# Fitting a minibinder against helices and a proline-rich loop

How does a small protein hold on to a surface that is partly oily helix and partly proline-rich loop? Helices offer nonpolar side chains to bury, while a loop also exposes polar backbone, which gives up water only at a cost. That is the problem posed by this site on a PD-(D/E)XK endonuclease-like domain-containing protein from the Patescibacteria group.

Target sequence: MIRISPNSLNLYFECPLCFWLEKNRGIKRPAPFPYELNLAVDEVLRRDFDKHRAKGGEHPLLEANNIPAKLFPNQKLLNEWRNKSRGLEYYDEKIGAVLFGVLDDVLDFGKGKLAPFDYKSSASAVPKVYDRFQLQMDVYTFLLEKNGYATPRKGILAFYIIDKGNSFEDRVPFKKEIHIIETDPSYISRIFKEAVRFLKKPAPLAHSPECEFGKLAELIK

Starting binder, 64 residues: MSLEEIKEIMRKGYPELRKEYGISREQFEKIVDVFADYYSQYGGDGDDEYIIRELKNFYLLVKF

The two are predicted to dock like this:
Amino acid sequence: MIRISPNSLNLYFECPLCFWLEKNRGIKRPAPFPYELNLAVDEVLRRDFDKHRAKGGEHPLLEANNIPAKLFPNQKLLNEWRNKSRGLEYYDEKIGAVLFGVLDDVLDFGKGKLAPFDYKSSASAVPKVYDRFQLQMDVYTFLLEKNGYATPRKGILAFYIIDKGNSFEDRVPFKKEIHIIETDPSYISRIFKEAVRFLKKPAPLAHSPECEFGKLAELIK
Amino acid sequence: MSLEEIKEIMRKGYPELRKEYGISREQFEKIVDVFADYYSQYGGDGDDEYIIRELKNFYLLVKF
């Protein structure tokens, strides 16, 4: 069964051939080697948020940024949405495909309204939200609503940026940047169906002109 | 890892790619030159198995 993630959709728009090859042939773009330190930071962040969730869901990051929300209290359900083999799912019976997201976290805005909350570590500042993050948050909002949850039509991104200008003092200091994104799930069903129907057609003849790997292919011919 | 170390690892993949896809040595060396340079831009790290798998995926991606 075809399974489509936000990353799959971003790939479809970036280069339809790369998307087609990944889904129909299992041929993936090369990826950076996953360094253990980066993975460890991600784990430490998750544990910190889970610890605060267990104590009532208030968190200094939310308070410092005046975000009127608590960490989503249902740890068991969040763990299902974090599971890479499952995630939060929407099955479209007519096209026979699943749209899914593997969420980092969720904020409870009260009155049953849930918003996707994504936290990332970085070596450098991220001064604006890129289109790929916008699509991801729109998809997560869509998935929450399709699973029966009200949303504030917002997504929250937290970047933990290594503060290279500060002293080490036996710990790695982080600056924190919060981005509150207005989300729009209204177009997600359409692009999901479009991407799935595209996979049922023959492969495109060429990479997108802007595709990095298409450009590398020209050096080889 | 140096560019030449990356290329040495990638060259270990030639027998598999030759057997599986019929790639010529000349074509293979062109692919290694381009991909090793690209791969080095992302830190160029990994064990032999990882690097050879990434090379195979790159070949299939650009030759399809």
């Amino acid at each position: 069964m075809i399974r489509i993630s936000p990353n799959s959709l971003n790939l479809y728009f970036e280069c339809p051939l790369c998307f087609w090859l990944e889904k129909n042939r299992g041929i993936k773009r090369p990826a950076p080697f996953p360094y253990e330190l980066n993975l460890a930071v991600d784990e430490v962040l998750r544990r910190d948020f889970d610890k605060h969730r267990a104590k009532g869901g208030e968190h200094p990051l939310l308070e410092a940024n005046n975000i009127p929300a608590k960490l989503f209290p249902n740890q068991k359900l969040l763990n299902e949405w974090r599971n890479k083999s499952r995630g939060l799912e929407y099955y479209d019976e007519k096209i026979g495909a699943v749209l899914f997201g593997v969420l980092d976290d969720v904020l409870d805005f009260g009155k049953g309204k849930l918003a996707p909350f994504d936290y990332k570590s970085s070596a450098s500042a991220v001064p604006k939200v890129y289109d790929r993050f916008q699509l991801q948050m729109d998809v997560y909002t869509f998935l929450l609503e399709k699973n029966g949850y009200a949303t504030p039509r917002k997504g929250i991104l937290a970047f933990y940026i290594i503060d290279k200008g500060n002293s080490f003092e036996d710990r790695v200091p982080f600056k924190k940047e919060i981005h509150i994104i207005e989300t729009d799930p209204s177009y997600i069903s359409r692009i999901f169906k479009e991407a799935v129907r595209f996979l049922k057609k023959p492969a495109p003849l060429a990479h997108s002109p802007e595709c990095e790997f298409g450009k590398l292919a020209e050096l080889i011919k | 890892m140096s560019l030449e170390e990356i290329k040495e690892i990638m060259r270990k993949g030639y027998p598999e790619l030759r057997k599986e896809y019929g790639i010529s040595r000349e074509q293979f060396e062109k692919i290694v030159d381009v991909f090793a340079d690209y791969y080095s831009q992302y830190g160029g790290d990994g064990d032999d198995e990882y690097i050879i798998r990434e090379l195979k995926n790159f070949y299939l991606l650009v030759k399809f």

The binder's second and third helices face the target's loop at I27 to P34 and its helix at E212 to I220, while the binder's tail reaches target W20 and L21. Swaps always name binder residues. Every structure and binding effect here is a computed estimate, not a measurement.

## 1. E54Q and L61I

Placed in the starting design, E54Q and L61I shift predicted binding favorably. Both sit in the third helix. Q54 sheds a negative charge, keeps the hydrogen bond to the target's A31 backbone and adds contact with P30. I61 trades side-chain contacts with target C18 and H207 for K28, retaining I27, R29 and F213. Binder N57 also reaches target P30. A closer fit along the loop may explain the gain, though neither swap is tested alone. This becomes the best design so far.

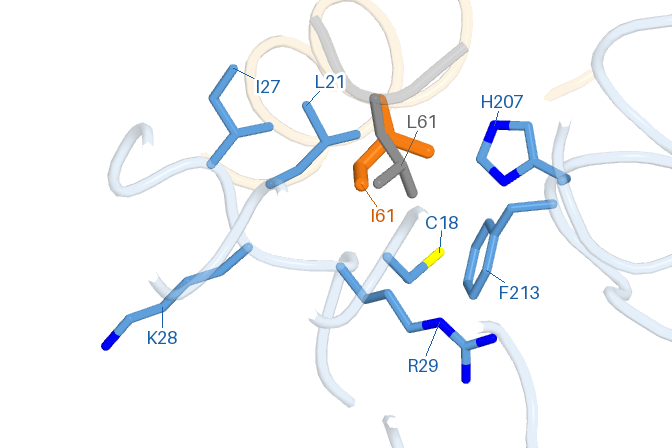
L61I, with the old side chain gray, the new one orange, and target residues including I27, K28, R29 and F213 blue. Each close-up shows one of several predicted models, with close polar atoms joined by dashes; the text follows the consensus of the predictions, so the two can differ.

## 2. N57D and F64Y

For N57D with F64Y, the computed verdict is neutral. In the third helix, N57 rests against target K28 and P30, whereas D57 only grazes them. At the tail, F64 touches target L17, W20, L21 and A203, but Y64 keeps only L21. New hydrogen bonds from binder K30 and Y39 to the target backbone may offset these losses. Neither swap is kept.

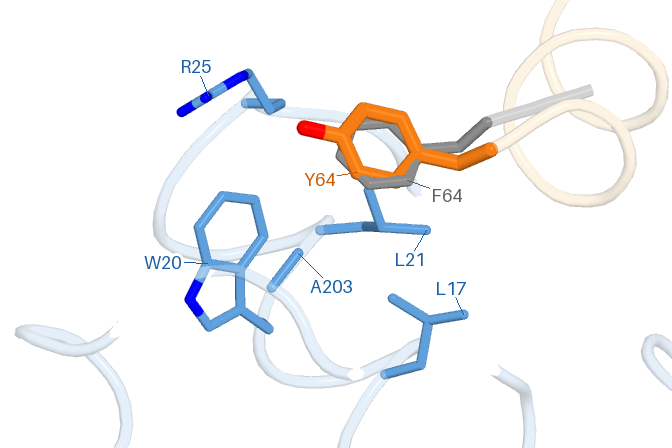
F64Y beside target L17, W20, L21, R25 and A203.

## 3. Y42K and Q54F

In the Y42K and Q54F variant, the predicted interaction is weakened. K42, in the second helix, forms a salt bridge with target E212, which the tyrosine only brushed. F54 lies along target P30, A31 and P32 but cannot make glutamine's hydrogen bond to the A31 backbone. Losing that polar partner may outweigh the salt bridge, although binder F35 and Y38 also lose contacts. Both swaps are dropped.

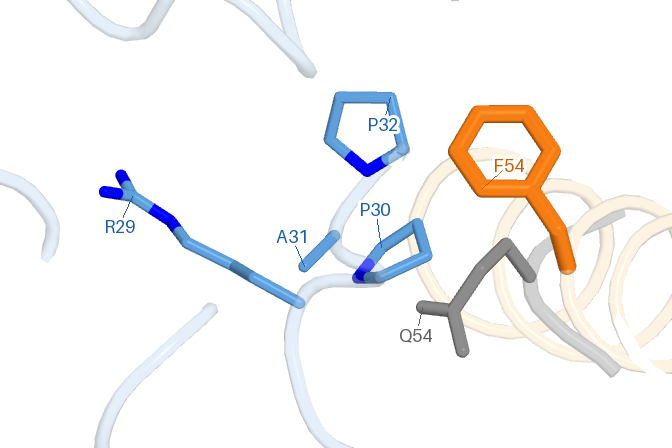
Q54F beside target R29, P30, A31 and P32.

## 4. Y38M and F58E

Judged against the best design so far, Y38M with F58E greatly diminishes predicted binding. Y38, in the second helix, and F58, in the third, both covered target F213 and L216, with F58 also touching P30 and I220. The variant has no reliable bound arrangement, so its contacts are unknown. Removing two rings and bringing a charge to an oily patch is a plausible cause. The pair is discarded.

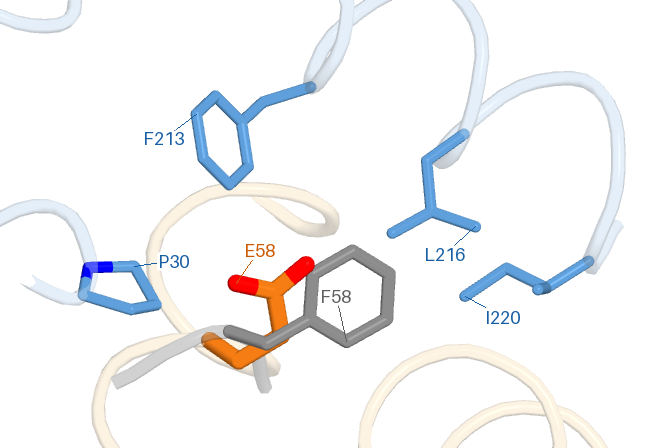
F58E with target P30, F213, L216 and I220.

## 5. D45T and F64Y

With D45T and F64Y, modelled binding holds steady. Position 45, in the loop between the binder's second and third helices, exchanges contact with target Y35 for a backbone-to-backbone hydrogen bond with P32. Y64 retains target W20, L21 and A203 but loses L17. These look like even trades, and neither swap is carried forward.

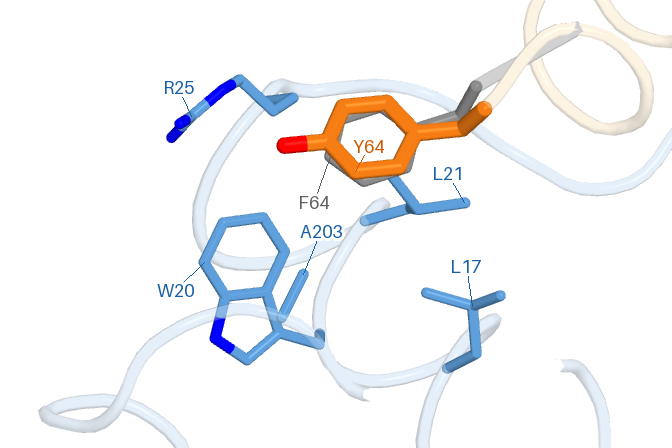
F64Y near target L17, W20, L21 and A203.

## 6. V62T and F64L

The V62T and F64L variant's predicted affinity probably stays level. Threonine is shaped much like valine and preserves the third helix's contact with target A217. L64 touches only target L17, giving up W20, L21 and A203. That so much tail contact can go suggests it contributes little. The best design so far stands.

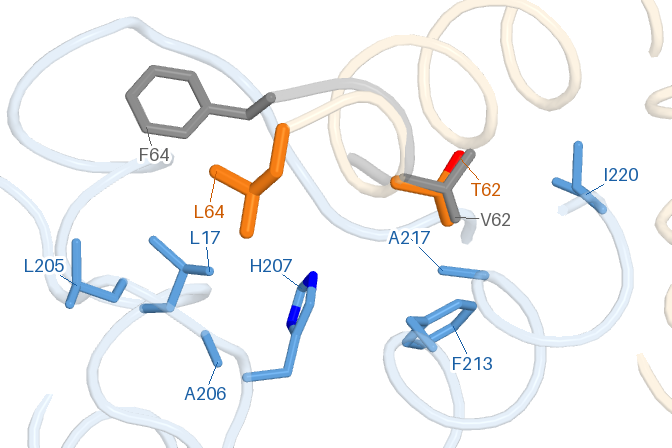
F64L and V62T with target residues including L17, H207, F213 and A217.

## 7. V34P and D45E

Introduced into the best design so far, V34P and D45E shift predicted binding sharply for the worse. V34, in the second helix, nestles against target L216, L219 and I220; the proline only skims L216, which binder Y38 also loses. E45 keeps the contact with target Y35. Proline lacks the backbone NH that a helix needs, making it the likelier culprit. Neither swap stays.

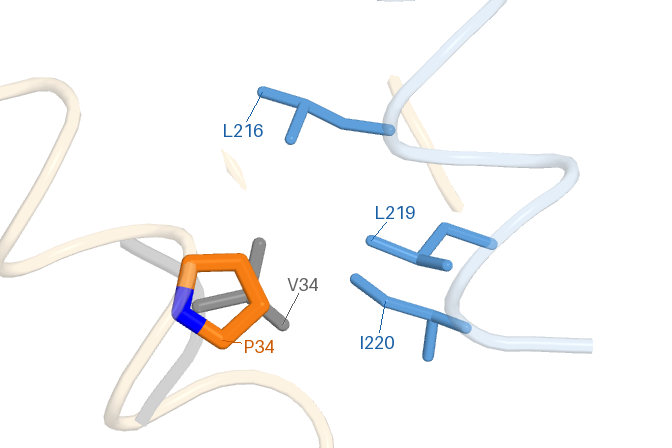
V34P beside target L216, L219 and I220.

## 8. I31E and G46S

The computed verdict on I31E with G46S is a large loss. E31, in the second helix, still touches target I220, but now sets a carboxylate against a hydrocarbon side chain. In the binder's loop, S46 makes firmer contact with target F33 than glycine did. The cost of stripping water from the charge may be responsible, though losing glycine's flexibility could also matter. Both are rejected.

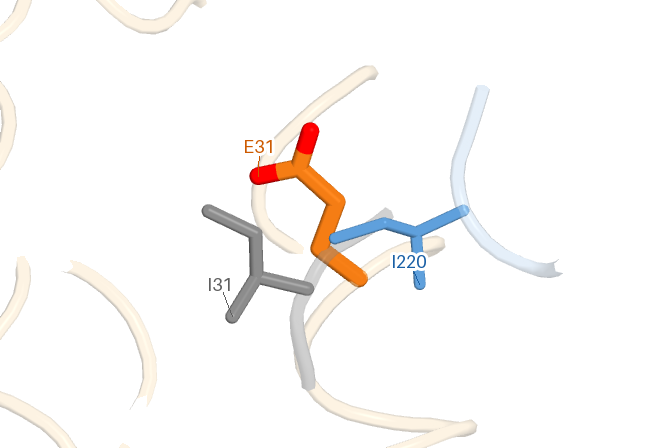
I31E next to target I220.

## 9. F35I and L60V

In the F35I and L60V variant, the modelled interaction is much weaker. I35 in the second helix still meets target P30, and V60 in the third still meets I27. Nearby, binder V34, N57 and I61 each lose a contact, while K30 and N57 gain hydrogen bonds. Smaller, beta-branched residues may fill space less well or strain the helices, but the contacts do not explain so large a drop. The swaps are set aside.

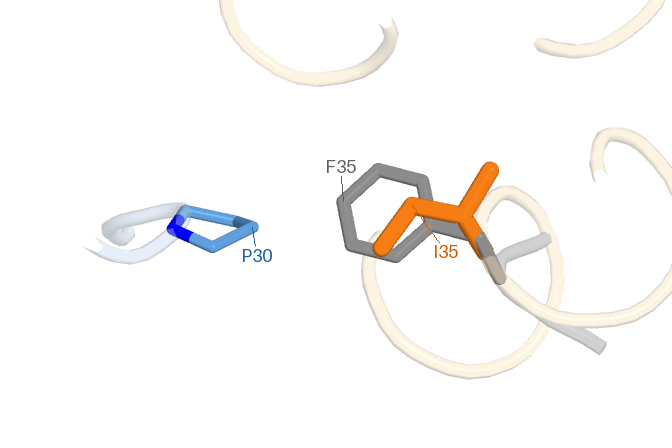
F35I next to target P30.

## 10. K63R and F64Y

Compared with the best design so far, K63R with F64Y brings no predicted change in binding. Position 63, ending the third helix, has no lasting target contact as either residue. Y64 keeps target L17 and L21 but loses W20 and A203. Its partners vary between variants, suggesting a loosely seated tail. Nothing is carried forward.

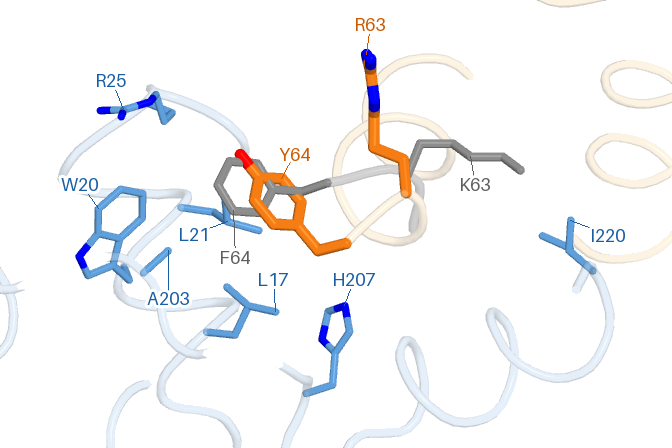
F64Y and K63R with target residues including L17, W20, L21 and H207.

## 11. G46Y and Y50F

With G46Y and Y50F, predicted binding weakens. Y46 leans on target F33, which glycine hardly reached. F50, in the third helix, stays against target F33 and P34, but without a hydroxyl it loses the hydrogen bonds to the A31 and P32 backbone. Those bonds may be worth more than the added ring, although both replacements of G46 accompany losses, so glycine itself may matter. Neither is kept.

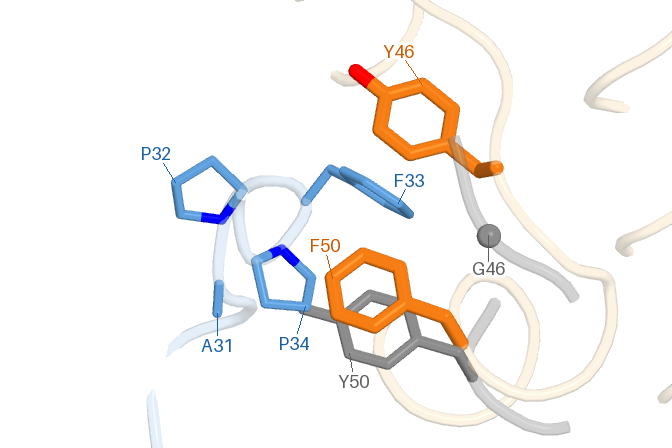
Y50F and G46Y along target A31, P32, F33 and P34.

## 12. Y38W and N57R

The Y38W and N57R variant's predicted affinity probably rises above that of the best design so far. W38 retains target E212, F213 and L216, extends to P30 and P32, and hydrogen-bonds to E212. The larger ring thus spans the target's helix and loop. R57 adds contact with target R29, despite bringing a positive charge near K28. Binder Y39 and Y42 also settle against target P32. Broader coverage plausibly explains the gain, and both swaps join the best design so far.

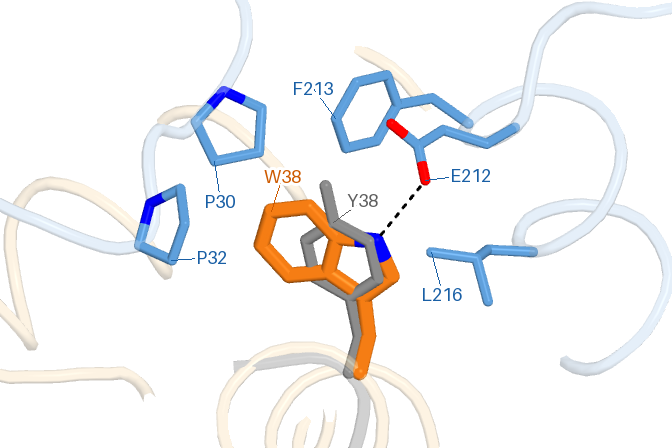
Y38W among target P30, P32, E212, F213 and L216.

## 13. G44P and F64Y

Added to the best design so far, G44P and F64Y shift predicted binding unfavorably. In the binder's loop, G44 only grazed target P32, while P44 touches F33 and P34. Y64 loses target L17 but hydrogen-bonds to R25. Meanwhile, binder Y39 and Y42 lose their hold on target P32. Since earlier F64Y variants were neutral, suspicion falls on the rigid proline reshaping the loop. Both swaps are dropped.

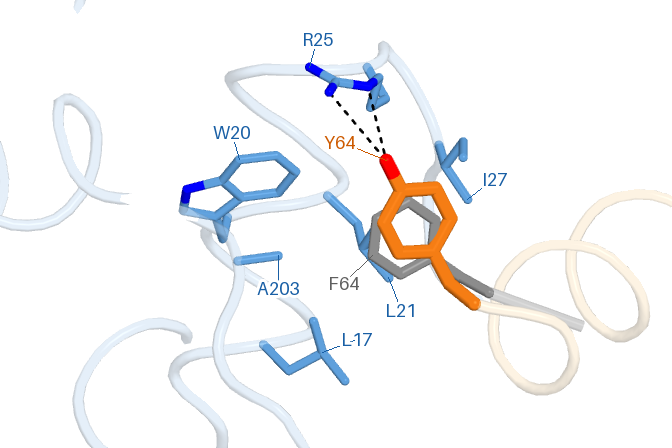
F64Y with target residues including W20, L21, R25 and A203.

## 14. R57I and I61Y

For R57I with I61Y, the computed verdict is a heavy loss. I57 keeps target P30 but gives up K28 and R29. Y61 adds target C18, L21, H207 and F213 to its neighbors, while binder F58 loses F213. The bulky ring may crowd F58 out of position, so touching more residues need not mean fitting better. Neither swap survives.

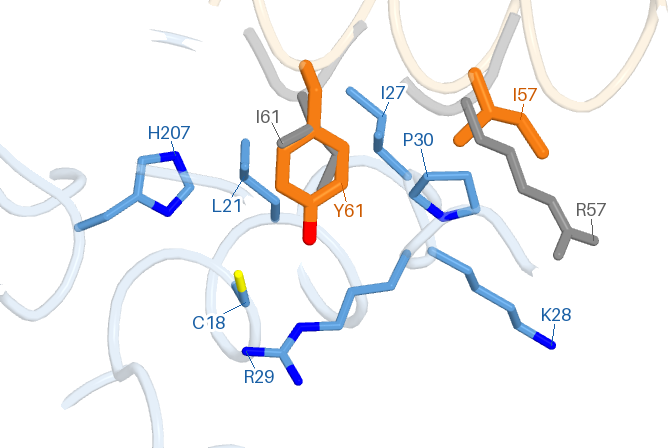
I61Y and R57I with target residues including C18, L21, K28, R29 and H207.

## 15. I31V and R57Q

In the I31V and R57Q variant, the predicted interaction is preserved. V31 keeps a nonpolar contact with target I220. Q57 replaces arginine's contacts along the target loop with a hydrogen bond to the K28 backbone, and removes the like-charge pairing. Arginine therefore seems dispensable, hinting that W38 drove the gain in variant 12. The best design so far is unchanged.

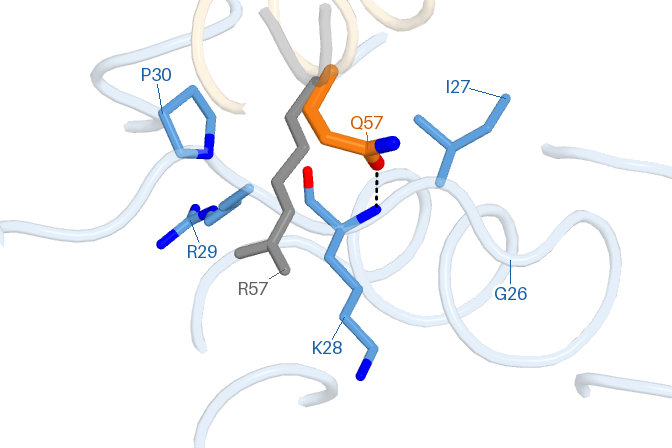
R57Q beside target I27, K28, R29 and P30.

## What this target wants

The best design overall is variant 12, carrying Y38W, E54Q, N57R and L61I. It is predicted to bind far better than the starting design, with a confidently modelled interface.

Final binder: MSLEEIKEIMRKGYPELRKEYGISREQFEKIVDVFADWYSQYGGDGDDEYIIRQLKRFYLIVKF

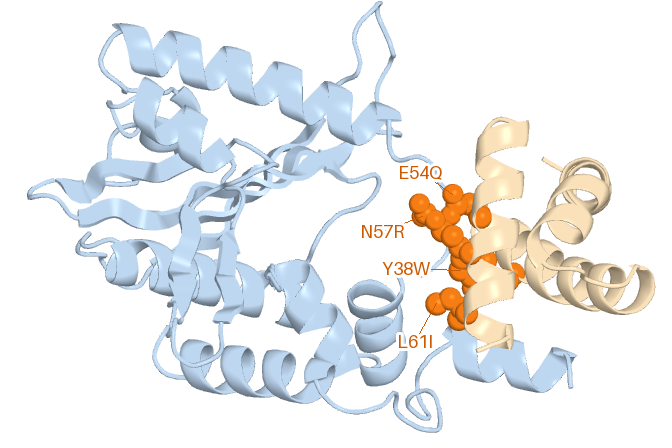
The whole final complex, with the target pale blue, the binder pale orange and side chains changed from the start as orange spheres.

The predictions favor a nonpolar center: isoleucine or valine at binder position 31 and valine at 34 against target I220 and its neighbors, with aromatic rings at 35, 38 and 58 around target P30, F213 and L216. Tryptophan at 38 also supplies a hydrogen bond to target E212.

Along the target loop, they favor side chains that both cover prolines and hydrogen-bond to backbone, as binder Y39, Y50 and Q54 do, with L60 and a compact I61 against target I27. Binder position 57 accepts several polar residues, and positions 62 to 64 tolerate the changes tried.

Because the swaps came in pairs, the cautions are inferences. The predictions argue against charges at binder positions 31 and 58, proline at 34 or 44, smaller side chains at 35 and 60 together, replacing G46, a bulky ring at 61, and removing the hydrogen-bonding groups at 50 and 54.